# A nanobody interface on a Streptomyces anti-sigma factor antagonist

The nanobody covers a largely helical surface of an anti-sigma factor antagonist from an unclassified Streptomyces. Valines, a tyrosine, a threonine and a loop proline lie there among polar and charged side chains. All structures and binding effects described here are computed, and none has been tested experimentally.

Target sequence: MTSRPSAPKRLTTASRLIGQVTVLALTGAIDHDSVGHFAQGLAAIQGPAPKRIVVDFTQVTFMDSTGINVLVSTYRALQGSDGWIRVAGAAEGVLRVIQIVGVDTVIPCYSALEQALEA

Starting nanobody: QVQLQESGGGLVQPGGSLRLSCAASGFTSSSIVVGWFRQAPGKEREFVAASYPSLGVTNYADSVKGRFTISTDNAKNTVYLQMNSLNSGDTAVYYCAAELRGRRLMTRIDAYRYWGQGTQVTVSS

Residues are numbered sequentially along each chain, without an antibody numbering scheme. In the binder's CDR2 loop, Tyr52, Leu55 and Val57 cover a patch formed by target Tyr75, Gly102, Val103 and Val106. In CDR3, Leu105 rests on target Thr105 and Pro108, while binder Met106 pairs its backbone with that of target Thr105. Each step applies one or more replacements to the best design so far.

## CDR3 beside target Thr105 and Pro108

The first step changes binder Leu105 to Ile, and our model estimates that this greatly diminishes binding. Leucine lies against target Thr105 and Pro108, whereas the variant cannot be placed reliably on the target. The two side chains share their size and hydrophobicity, so the likely difficulty is shape: isoleucine branches closer to the backbone.

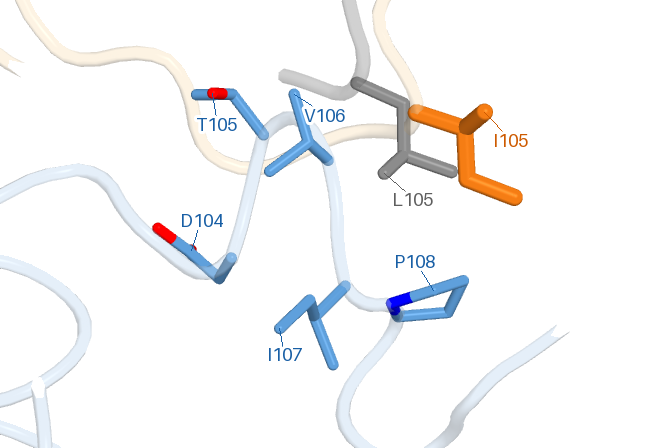
Binder Leu105 to Ile, with the old side chain in gray, the new one in orange and target residues Asp104 through Pro108 in blue. These views use one predicted model apiece and draw its polar contacts as dashes; a bond that most other predictions lack is treated as absent in the text.

Introducing Arg104 to Gly and Leu105 to Gly into the binder sharply decreases its predicted affinity. The arginine only grazes target Thr105, while the leucine covers that residue and target Pro108. No dependable bound arrangement emerges without them. Adjacent glycines remove packing surface and may loosen the loop, although the two replacements cannot be judged separately.

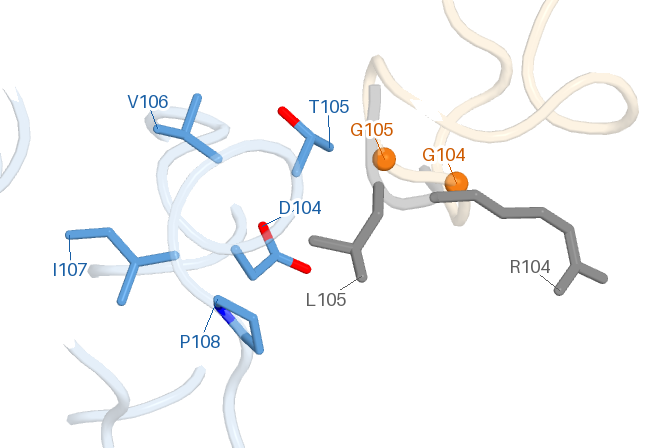
Binder Arg104 to Gly and Leu105 to Gly, overlaid on the earlier design's pose beside target Asp104 through Pro108.

For the binder's Arg103 to Tyr variant, the computed affinity declines steeply. Arginine makes only marginal contact with target Thr105, and the tyrosine variant has no well-defined position on the target. The loss of so small a contact does not explain the result.

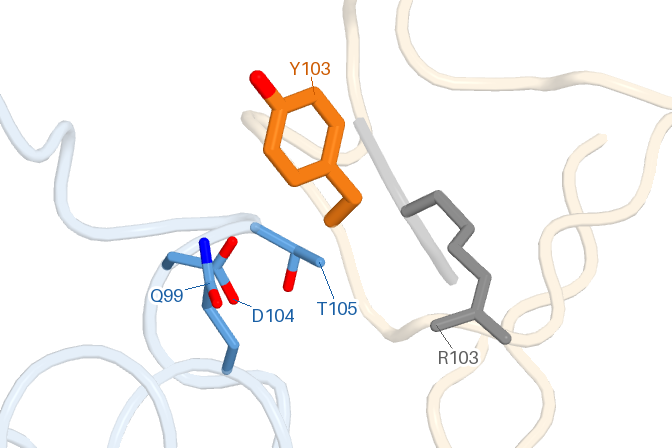
Binder Arg103 to Tyr near target Gln99, Asp104 and Thr105.

The binder bearing Leu105 to Asp is expected to stick to the target far less well than the best design so far. The leucine's packing against target Thr105 and Pro108 gives way to an uncertain placement. A short, charged side chain is costly to remove from water and probably makes a poor partner for the proline ring and the threonine methyl group.

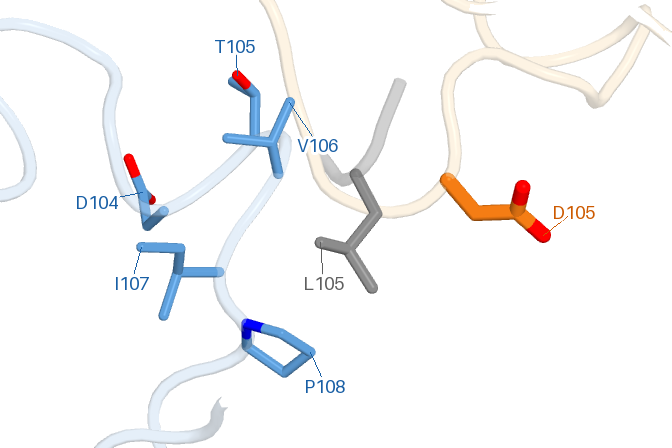
Binder Leu105 to Asp beside target Thr105, Pro108 and their neighbors.

## CDR2 and CDR3 on the target's nonpolar surfaces

The next step combines binder Leu55 to Asn with Arg103 to Glu, and our model estimates much weaker binding. In the starting design, Leu55 touches target Val103 and forms a backbone hydrogen bond to target Arg76, while Arg103 just brushes target Thr105. The variant yields no trustworthy complex. A polar amide facing valine could be responsible, as could a negative charge near target Asp104.

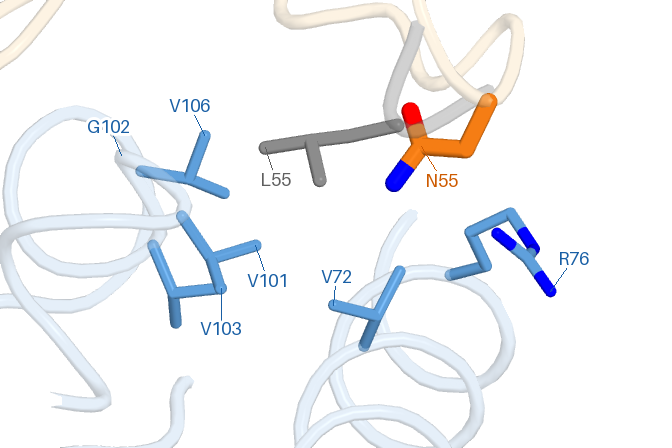
Binder Leu55 to Asn, superimposed on the earlier design's pose near target Arg76, Val103 and Val106.

Introducing Val57 to Met into the binder greatly lowers its modeled affinity. Valine sits against target Tyr75 and Val106, and the methionine variant cannot be positioned with confidence. Both residues are hydrophobic, which suggests that this site accommodates a compact side chain more readily than a long, flexible one.

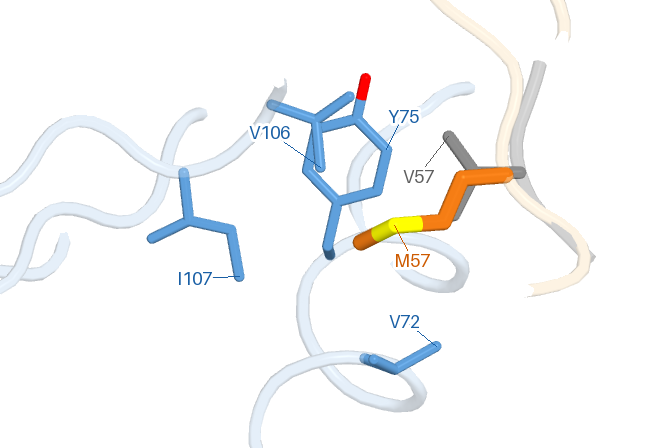
Binder Val57 to Met among target Val72, Tyr75, Val106 and Ile107.

For the binder's Leu105 to Trp variant, predicted affinity falls by a wide margin. No reliable contacts take the place of those between leucine and target Thr105 and Pro108. The indole offers more nonpolar surface, but it may be too bulky to settle here without displacing the loop.

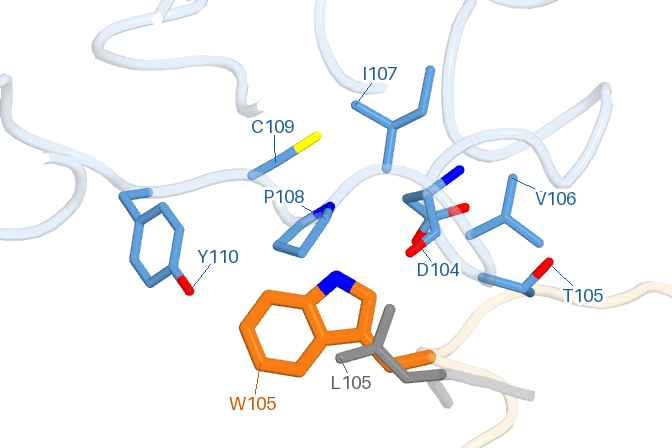
Binder Leu105 to Trp alongside target Asp104 through Tyr110.

The binder bearing Leu55 to Ile is predicted to hold the target much more weakly than the best design so far. Its placement is too uncertain to confirm either the packing on target Val103 or the backbone hydrogen bond to target Arg76. As at binder position 105, moving the branch toward the backbone seems to spoil the fit even though hydrophobicity is preserved.

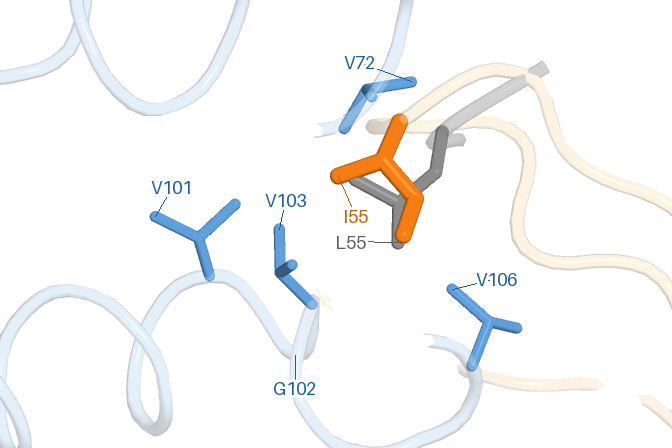
Binder Leu55 to Ile near target Val72, Val101, Gly102, Val103 and Val106.

Our model estimates that changing binder Leu105 to Phe diminishes binding, though less severely than the earlier replacements at this position. The variant again lacks a convincing bound arrangement. A flat phenyl ring may be only a partial substitute for leucine's branched tip against target Thr105 and Pro108.

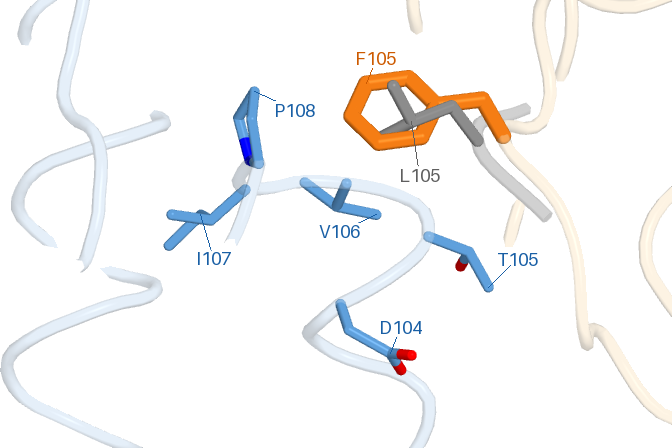
Binder Leu105 to Phe beside target Asp104 through Pro108.

Introducing Leu55 to Asn alone into the binder strongly decreases its expected affinity. The contacts with target Val103 and Arg76 give way to a poorly defined complex. This replacement is therefore damaging even without the accompanying Arg103 to Glu. Asparagine resembles leucine in outline, but its amide probably finds few hydrogen-bond partners among the target's valines.

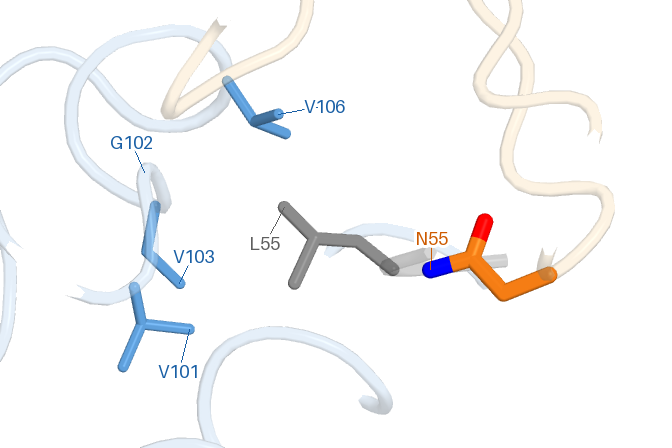
Binder Leu55 to Asn, laid over the earlier design's pose with target Val101, Gly102, Val103 and Val106.

For the binder's Tyr52 to Leu variant, the modeled affinity declines. Tyrosine spans target Gly102 and Val106, whereas leucine keeps only the contact with Gly102. The smaller side chain apparently lacks the reach of the aromatic ring.

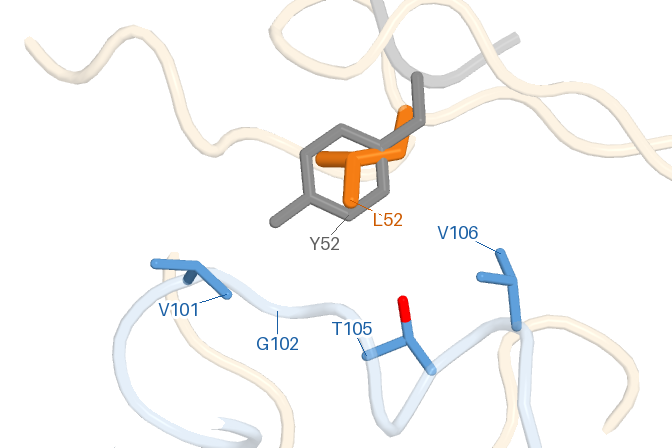
Binder Tyr52 to Leu with target Val101, Gly102, Thr105 and Val106.

The binder bearing Leu55 to Asn and Asn59 to Ser is predicted to stick far less well than the best design so far, which is still the starting nanobody. There, Leu55 contacts target Val103 and Arg76, and Asn59 forms a hydrogen bond to target Tyr75. The variant cannot be placed dependably. Because Leu55 to Asn causes a large loss by itself, this step says little about the serine.

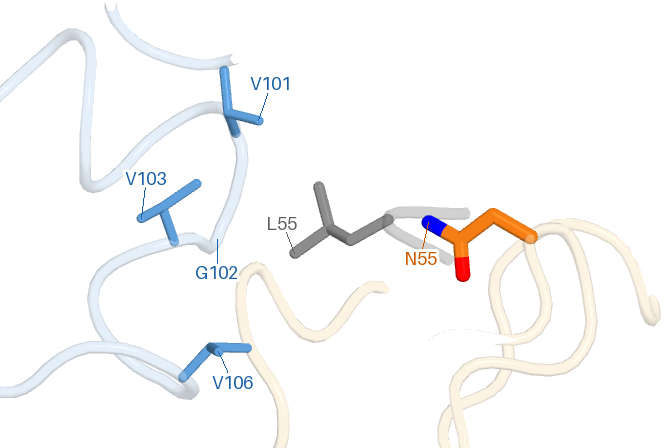
Binder Leu55 to Asn, aligned onto the earlier design's pose near target Val101 through Val103 and Val106.

## CDR3 along target Gln99 to Val106

Our model estimates that changing binder Arg103 to His boosts binding. Where arginine only skims target Thr105, histidine lies against target Gln99 and Asp104 and forms a hydrogen bond to Asp104. Its compact ring seems to put a polar nitrogen at a suitable distance from the aspartate. Aromatic character alone is an unlikely explanation, given the result with tyrosine. His103 is carried forward.

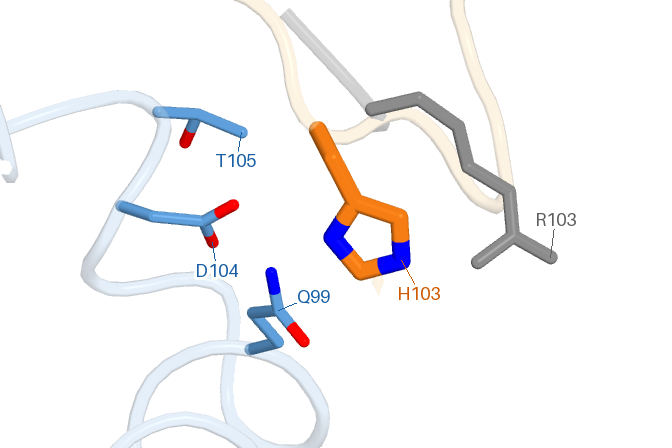
Binder Arg103 to His near target Gln99, Asp104 and Thr105.

Introducing Ile32 to Pro and Met106 to Ile into the His103 binder increases its predicted affinity. In that design, Met106 contributes only its backbone hydrogen bond with the backbone of target Thr105. Isoleucine retains the bond and adds packing against target Thr105 and Val106, perhaps because its branch holds nonpolar bulk close to the paired backbones.

CDR2 adjusts as well. Binder Tyr52 and Leu55 gain contact with target Val106, while Tyr52 leaves target Gly102 and binder Val57 leaves target Val106. Binder position 32, in CDR1, has no consistent target contact before or after, but proline could influence loop shape. Neither replacement can take sole credit, and both are carried forward.

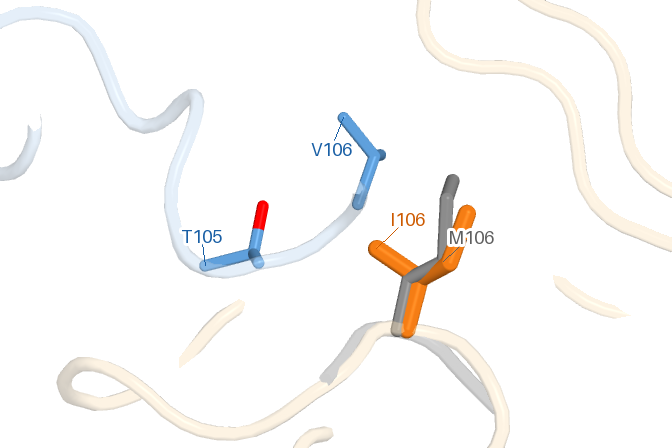
Binder Met106 to Ile beside target Thr105 and Val106.

## The contacts around target Val106

For the binder variant with Leu55 to Ala and Thr58 to Val, computed affinity drops sharply. In the best design so far, Leu55 bridges target Val103 and Val106, and Thr58 scarcely reaches target Gln79. The variant has no reliable placement. Alanine is plausibly too short to cover the valines, although a contribution from Thr58 to Val cannot be excluded.

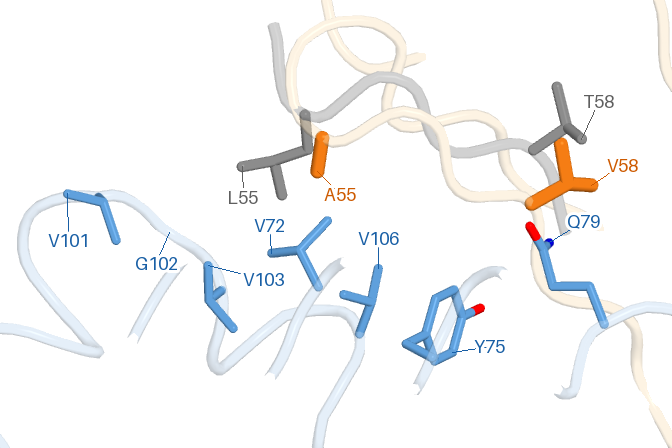
Binder Leu55 to Ala and Thr58 to Val near target Tyr75, Gln79, Val103 and Val106.

The binder bearing Gly56 to Leu and Leu105 to Tyr is expected to bind far more weakly than the best design so far. Leu56 forms a backbone hydrogen bond to target Arg76, which glycine only grazes, and Tyr105 keeps the contacts with target Thr105 and Pro108. Binder Leu55, however, loses target Val106. Replacing glycine may distort CDR2, or tyrosine may fit poorly, as other aromatics at position 105 appear to. This step does not distinguish between them.

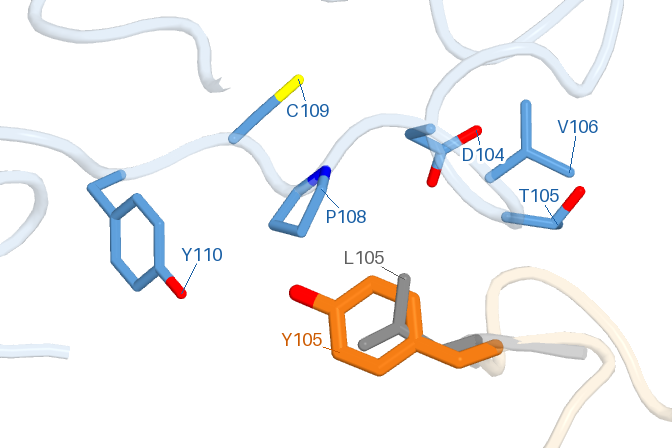
Binder Leu105 to Tyr with target Thr105, Pro108, Tyr110 and neighboring residues.

## The interface as a whole

The best design overall carries Ile32 to Pro, Arg103 to His and Met106 to Ile. It is predicted to bind far better than the starting nanobody, with moderate confidence in the modeled interface.

Final nanobody: QVQLQESGGGLVQPGGSLRLSCAASGFTSSSPVVGWFRQAPGKEREFVAASYPSLGVTNYADSVKGRFTISTDNAKNTVYLQMNSLNSGDTAVYYCAAELRGHRLITRIDAYRYWGQGTQVTVSS

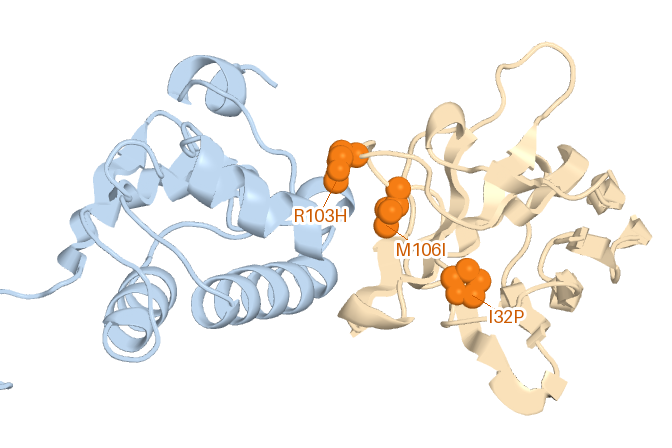
The final complex, with the target in pale blue, the binder in pale orange and the side chains that differ from the start as orange spheres.

The predictions favor closely fitted nonpolar side chains on this target. In the binder's CDR2, these are the aromatic Tyr52 on target Val106, Leu55 across target Val103 and Val106, and the compact Val57 against target Tyr75 and Arg76. In CDR3, they favor Leu105 on target Thr105 and Pro108, together with the small polar ring of His103 at target Gln99 and Asp104. Binder Ile106 combines backbone pairing with packing on target Thr105 and Val106, although it is assessed only alongside Pro32.

Other contacts appear in the final model without a separate test. Binder Asn59 hydrogen-bonds to target Tyr75, and binder Leu100 touches target Thr105. Framework Lys65 forms a salt bridge with target Asp82, which also lies near the like charge of binder Asp62.

The predictions argue against asparagine at binder position 55, aspartate or bulky rings at 105, methionine at 57, leucine at 52 and tyrosine at 103. Even isoleucine is a poor substitute for Leu55 or Leu105, so this surface appears to select for side-chain shape as well as hydrophobicity.